# Antibody variants against ribosomal protein L24

The target is 50S ribosomal protein L24 from Flavobacteriales.

Target sequence: MSTIIIGNIHENIKCESFKDPETGRIRVRPLKGQGLPTNLLIECSSKERMAHLEGTKFITENVKVCKKTDGRVYLRAKDQKITKIM

Starting antibody Fv, numbered sequentially along each chain: VH: QVQLQQSGPRLVRPSQTLSLTCAISGDSITNEDFAWSWIRQSPSRGLEWLGRTHYYYIWNNDYAVSVKSRITVNPDTSRNQFTLQLNSVTPEDTALYYCARLDIVFLFLDIWGQGTLVTVSS VL: QSALTQPASVSGSPGQSITISCTGTSSDVGLLNLVSWYQQHPDKAPKVLLYEVSKRASGVSSRFSGSKSGNTASLTISGLQAEDQADYHCSSYTKSATLVFGGGTKLTVL

Predicted starting complex, target first:
Amino acid sequence: MSTIIIGNIHENIKCESFKDPETGRIRVRPLKGQGLPTNLLIECSSKERMAHLEGTKFITENVKVCKKTDGRVYLRAKDQKITKIM
Amino acid sequence: QVQLQQSGPRLVRPSQTLSLTCAISGDSITNEDFAWSWIRQSPSRGLEWLGRTHYYYIWNNDYAVSVKSRITVNPDTSRNQFTLQLNSVTPEDTALYYCARLDIVFLFLDIWGQGTLVTVSS
Amino acid sequence: QSALTQPASVSGSPGQSITISCTGTSSDVGLLNLVSWYQQHPDKAPKVLLYEVSKRASGVSSRFSGSKSGNTASLTISGLQAEDQADYHCSSYTKSATLVFGGGTKLTVL
Repeated sequence: MSTIIIGNIHENIKCESFKDPETGRIRVRPLKGQGLPTNLLIECSSKERMAHLEGTKFITENVKVCKKTDGRVYLRAKDQKITKIM
Repeated sequence: QVQLQQSGPRLVRPSQTLSLTCAISGDSITNEDFAWSWIRQSPSRGLEWLGRTHYYYIWNNDYAVSVKSRITVNPDTSRNQFTLQLNSVTPEDTALYYCARLDIVFLFLDIWGQGTLVTVSS
Repeated sequence: QSALTQPASVSGSPGQSITISCTGTSSDVGLLNLVSWYQQHPDKAPKVLLYEVSKRASGVSSRFSGSKSGNTASLTISGLQAEDQADYHCSSYTKSATLVFGGGTKLTVL
């Protein structure tokens, strides 16, 4: 978290879909080991993440560190785009 | 330290099935951080990725289009190994076959087996 | 016919710099920054040098560097040494989540 700066761009971020146990919704989070907390959610195309099985792995061209009005930090995929890699 | 040890026959007749085994030591085939791949090398085509298997919730397999109709990669968790099955081989399948481990995050092949030269010939 | 195009051979003298090209398409090399380079000595398995275009694998000398422009990636070896004599292969992930390789380049030192 200490390296997370609002507005920073992180390139080539690999991520995965998962089912949120609280809401049942399909969400996307970064894979570990890329310098980003894995509890941050990635805002991306709902159509793309729903077109594949849970646990599908994707890559983003980049993500931008964003903050919601309530102060929660999240990641925004460029053009909302994720591309399946596995 | 992680090692990949290959085994299998070196001569296969045309129309038969080529079968190779890759045994894993120092890591588990169910390690979700890695995928387990087969690659072959020939003078005419160079290195050629054939396919992989990856455990993440379920077994996920991906194959190269050129061999998709003939290939199966099978994980075996009890023996901590995975196999290549390539059906209906022709002399064009003659190659040096490698197994290799793919890092899922950075998408490169970090550990390779020793290679098995397979000749497809009458 | 390999999916990615590399020169068949290159040569250089000790201490010099050489560059090996790897040309693909907008559906592989030009799509994302997922190009890797492998070094292969005779009778040995390939060993990764670079990944994600320019990042060095653990233990790889800073003499190896990588770049990409458009659909062409490049590996540069500076301060050429005798042990750099080997085959070099590029690879790229594709739009279809598969992996493709170049045809390989034989580097001769002196």

All structures and binding effects here are predictions, and experiments might show something different.

## N to Y at L:33 and Y to H at L:93

The first mutant changes N to Y at position L:33 and Y to H at position L:93, and predicted affinity is lower. (H: and L: mark the antibody's heavy and light chains; target residues have no prefix.) L:N33 only grazes E11 and N12, whereas tyrosine rests against N12 and I59. But L:Y93 packs on I85 and hydrogen-bonds to its backbone, and histidine keeps little of this. L:L32 also leaves I59, and H:H54 leaves M86. These losses probably outweigh the gain, and the start remains the running best.

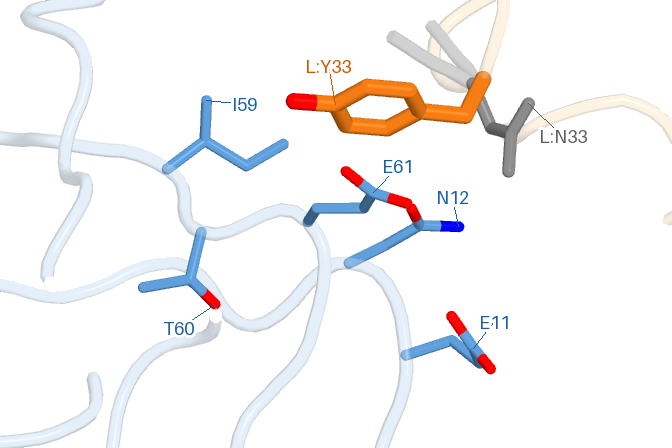
N to Y at L:33 near E11, N12 and I59, with the old side chain gray, the new one orange and target residues blue. Here and below, any dashes link polar atoms that lie close in one sampled model; the text counts only contacts that most of the models share.

## Y to A at L:93 and A to L at L:97

With Y to A at position L:93 and A to L at position L:97, the modelled interaction gets much weaker. Both original residues lie against I85. The mutant cannot be placed reliably, so its contacts are unknown, but leucine apparently cannot make up for the missing ring.

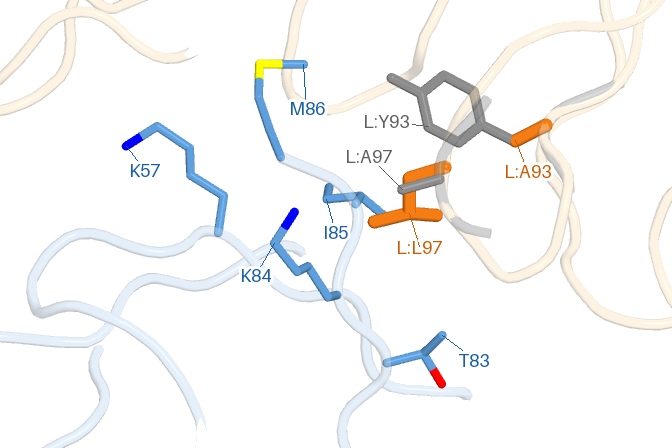
Y to A at L:93 and A to L at L:97, overlaid on the earlier pose beside K84, I85 and M86.

## Y to L at H:57 and V to L at H:105

Changing Y to L at position H:57 and V to L at position H:105 gives higher predicted affinity. H:L105 keeps valine's backbone hydrogen bond to K14 and its packing on L31 and Q34, and the longer side chain also reaches G33. H:L57 brushes E54, where tyrosine had no steady contact, while H:I104 loses K57. The fuller fit at H:105 is a plausible cause, though neither edit is tested alone. Both pass into the running best.

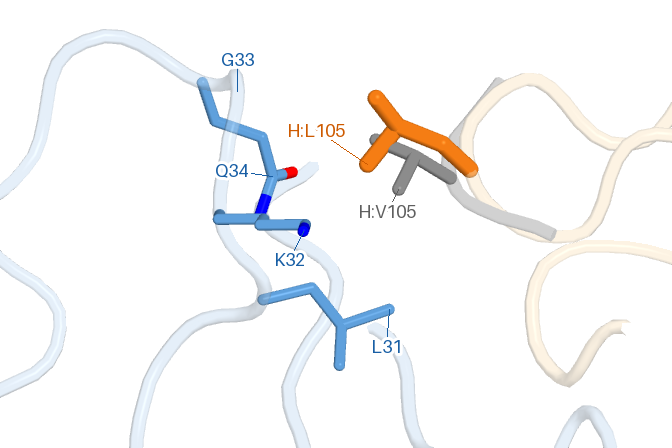
V to L at H:105 beside L31, G33 and Q34.

## L to F at H:105

A single edit, L to F at position H:105, makes the modelled interaction much weaker. The backbone bond to K14 and the Q34 contact survive, but L31 and G33 are lost, and a new salt bridge from H:D62 to K84 does not compensate. A rigid ring seems to fit this target loop less well than a branched aliphatic chain. Leucine stays.

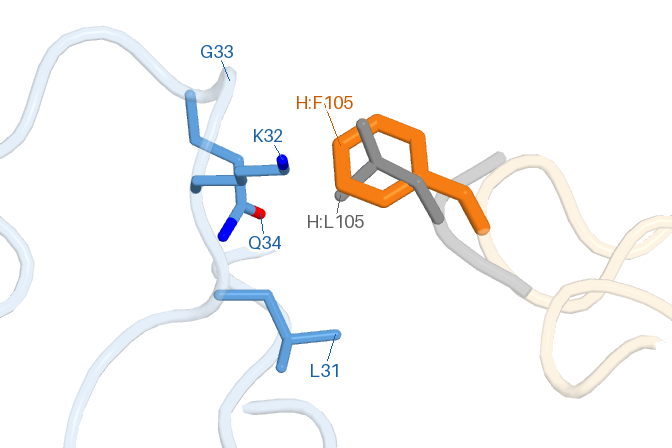
L to F at H:105 beside the target loop from L31 to Q34.

## Y to V at H:56 and L to Y at L:34

Predicted affinity is far lower after Y to V at position H:56 and L to Y at position L:34. In the running best, H:Y56 lies on G55 and L:L34 on I59. Valine may be too short or tyrosine too bulky, but without a dependable model of the complex, both are conjecture.

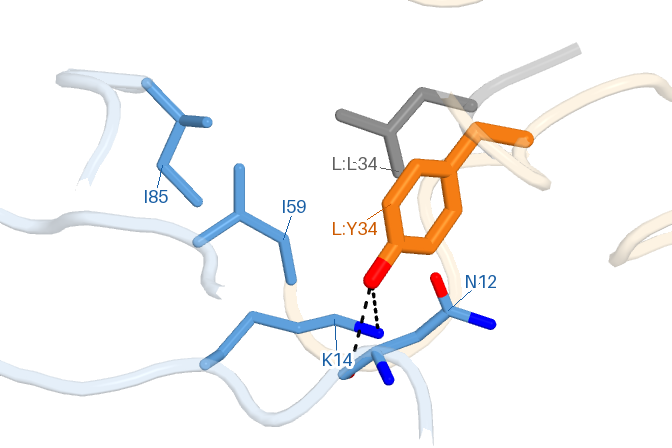
L to Y at L:34 near N12, K14 and I59.

## A to Q at H:35 and Y to I at L:93

Pairing A to Q at position H:35 with Y to I at position L:93 sharply weakens the modelled interaction. Beforehand, H:A35 just reaches M86 and L:Y93 covers I85. No trustworthy arrangement emerges for the mutant, though crowding near M86 and losing the ring could each contribute.

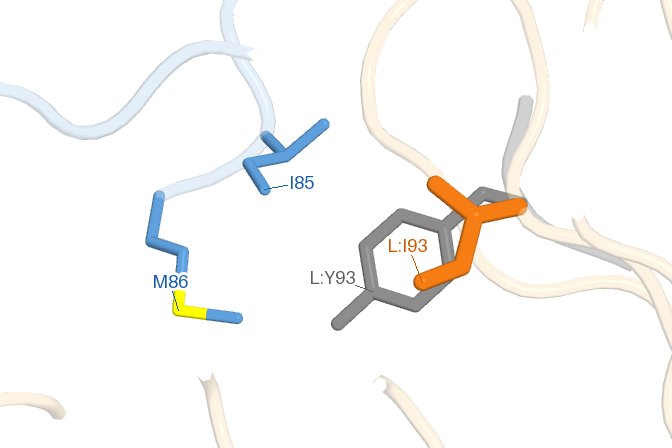
Y to I at L:93 beside I85 and M86.

## L to F at L:31 and L to H at L:32

This mutant carries L to F at position L:31 and L to H at position L:32, and the modelled interaction gets stronger. L:L31 has no steady partner, whereas phenylalanine lies across T83 and I85. At L:32, histidine keeps I59, trades T83 for T60 and E61, and hydrogen-bonds to N12. Elsewhere, H:L105 gains packing on K14 and H:L107 loosens from I85. A ring over nonpolar strand surface and a polar group beside N12 may both help. The pair joins the running best.

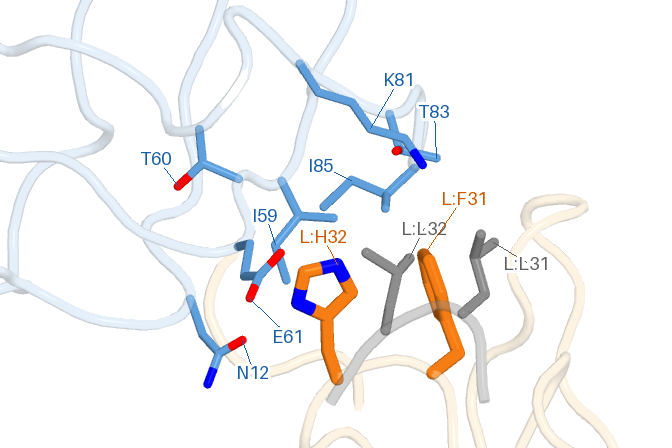
L to F at L:31 and L to H at L:32 with N12, I59, T83 and I85.

## I to D at H:104 and Y to M at L:93

With I to D at position H:104 and Y to M at position L:93, predicted affinity is much lower. Aspartate keeps the M86 contact and adds a salt bridge to K57, and H:Y56 bonds to E16. Methionine, however, loses the hydrogen bond to I85 and most of the packing there. The H:D33 bridge to K32 and the H:L105 contact with G33 also go. The new charge pair seems too little to repay these losses.

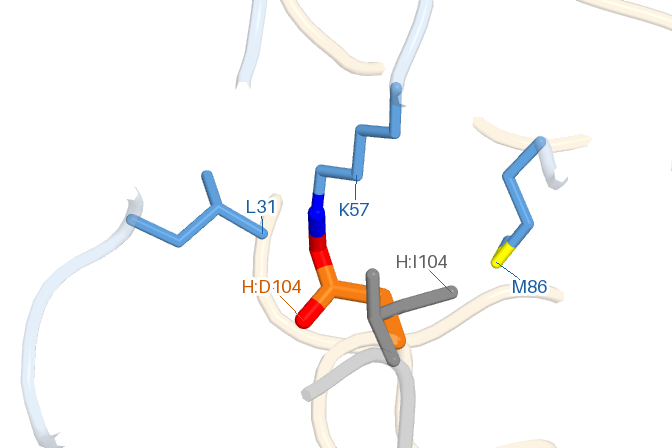
I to D at H:104 near L31, K57 and M86.

## L to F at H:107 and Y to I at L:93

Next come L to F at position H:107 and Y to I at position L:93, and the modelled interaction gets weaker. Phenylalanine packs against K14, I85 and M86, where leucine only skims the last two. Isoleucine has no hydroxyl for the I85 backbone and hardly reaches that residue, and H:L105 loses its packing on K14. Added contact nearby does not appear to replace the tyrosine.

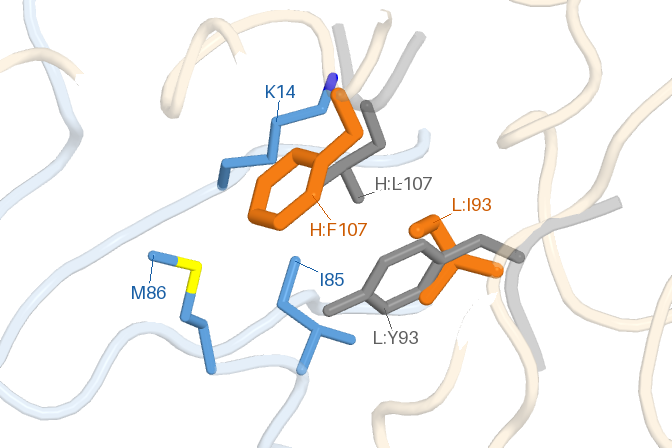
L to F at H:107 and Y to I at L:93 with K14, I85 and M86.

## I to R at H:58

On its own, I to R at position H:58 raises predicted affinity. Isoleucine scarcely meets L53, while arginine lies along it and hydrogen-bonds to the backbone of E54. Nearby, H:Y56 gains a hydrogen bond and packing with E16. Arginine probably suits this loop because it carries donors at the end of a long chain. The edit enters the running best.

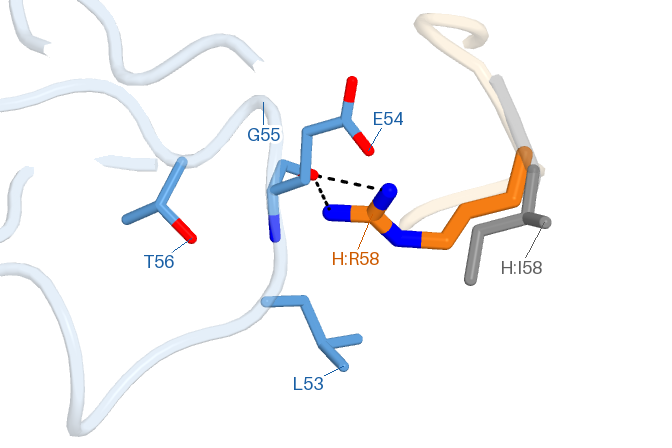
I to R at H:58 beside L53, E54 and G55.

## H to M at H:54 and L to V at H:107

After H to M at position H:54 and L to V at position H:107, the modelled interaction is far weaker. Methionine keeps M86 and adds K57, while valine loses leucine's faint contact with I85 and M86. L:A97 comes off I85, although L:Y93 gains M86. These modest shifts do not explain so large a drop.

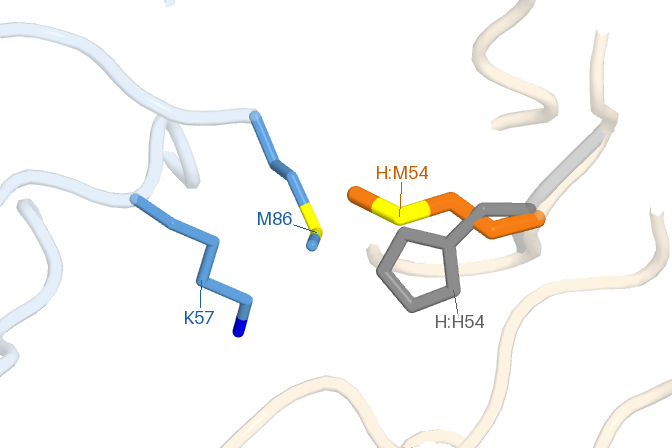
H to M at H:54 beside K57 and M86.

## L to V at H:105 and H to K at L:32

Combining L to V at position H:105 with H to K at position L:32 leaves predicted affinity about the same. Valine gives up G33. Lysine loses histidine's hydrogen bond to N12, but packs on N12 and I59 through E61 and forms a salt bridge with E61, while L:N33 now bonds to N12. Gains and losses may cancel, and the running best stands.

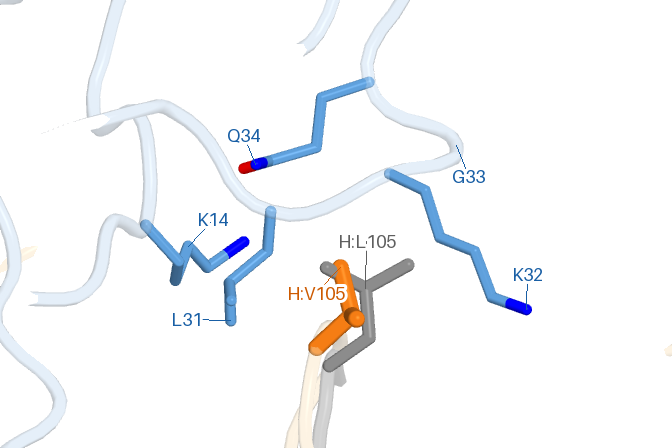
L to V at H:105 with K14, L31, G33 and Q34.

## N to H at L:33

With N to H at position L:33, the modelled interaction is essentially unchanged. Both side chains only graze N12, which suggests that neither contributes much. Asparagine stays.

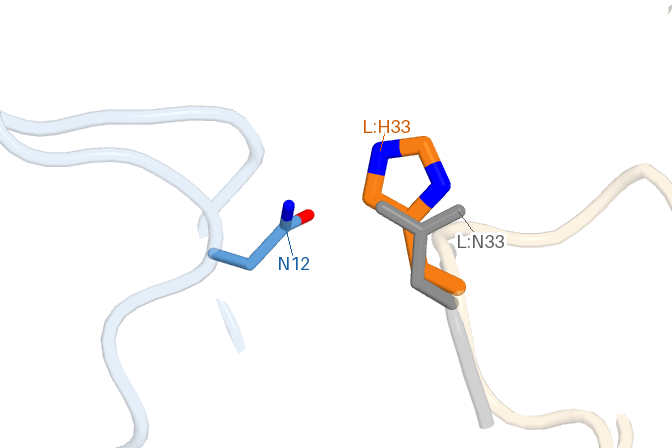
N to H at L:33 beside N12.

## Y to L at H:56 and R to L at H:58

Changing Y to L at position H:56 and R to L at position H:58 lowers predicted affinity greatly. H:L56 keeps G55 but loses E16, H:L58 has no steady contact, and L:A97 leaves I85. Leucine side chains cannot hydrogen-bond to E16 or the E54 backbone, which probably accounts for much of the loss.

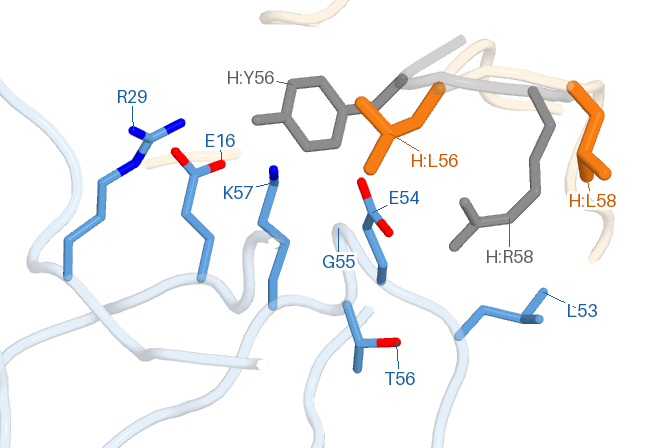
Y to L at H:56 and R to L at H:58 with E16, L53, E54 and G55.

## D to L at H:33 and L to R at H:107

The mutant with D to L at position H:33 and L to R at position H:107 has a much weaker modelled interaction, and its placement is uncertain. Leucine cannot keep aspartate's salt bridge to K32, and arginine would bring charge near the nonpolar I85 and M86. Either could be responsible.

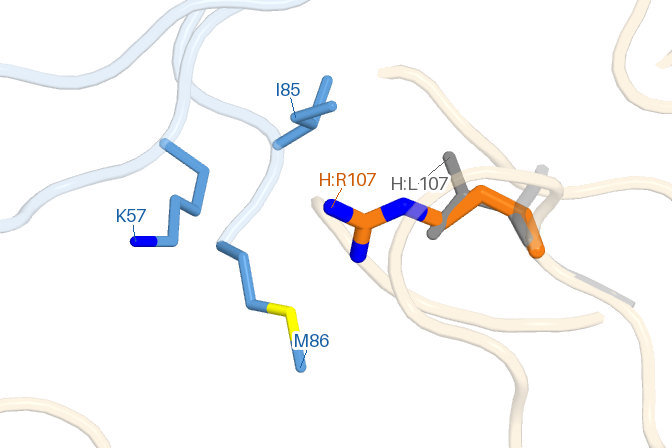
L to R at H:107 near K57, I85 and M86.

## What the target wants from a binder

The best design overall carries H:L57, H:R58, H:L105, L:F31 and L:H32. Its interface is confidently modelled, and its predicted affinity is far higher than the start's.

Final sequence: VH: QVQLQQSGPRLVRPSQTLSLTCAISGDSITNEDFAWSWIRQSPSRGLEWLGRTHYYLRWNNDYAVSVKSRITVNPDTSRNQFTLQLNSVTPEDTALYYCARLDILFLFLDIWGQGTLVTVSS VL: QSALTQPASVSGSPGQSITISCTGTSSDVGFHNLVSWYQQHPDKAPKVLLYEVSKRASGVSSRFSGSKSGNTASLTISGLQAEDQADYHCSSYTKSATLVFGGGTKLTVL

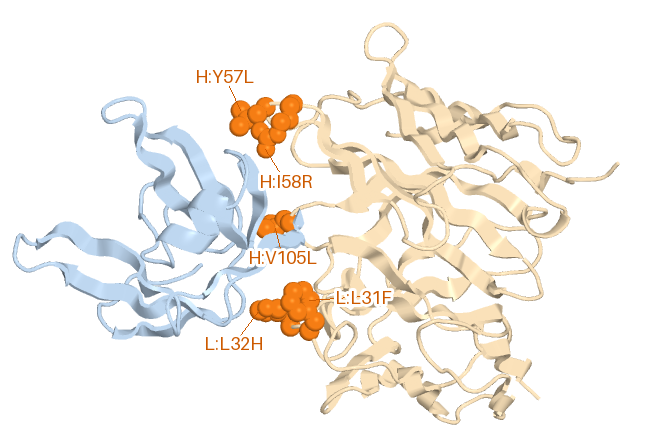
The final complex, with the target pale blue, the binder pale orange and side chains that differ from the start as orange spheres.

The predictions favor covering the target's C-terminal strand, with L:F31, L:Y93 and L:A97 around I85, and H:R52, H:H54 and H:I104 on M86. Tyrosine at L:93 supplies both a ring and a bond to the target backbone. Every mutant replacing it has lower predicted affinity, although each carries a second edit.

Elsewhere they favor a branched aliphatic residue such as leucine at H:105, a long hydrogen-bond donor at H:58, tyrosine at H:56 facing E16, and a polar residue at L:32 that reaches N12 or E61. The acidic H:D33 and L:E52 pair with K32 and K14, though L:E52 is never varied.

The clearest thing to avoid is phenylalanine at H:105. Paired edits also argue against stripping the polar groups from H:56 and H:58, and against giving up L:Y93 for extra contacts elsewhere.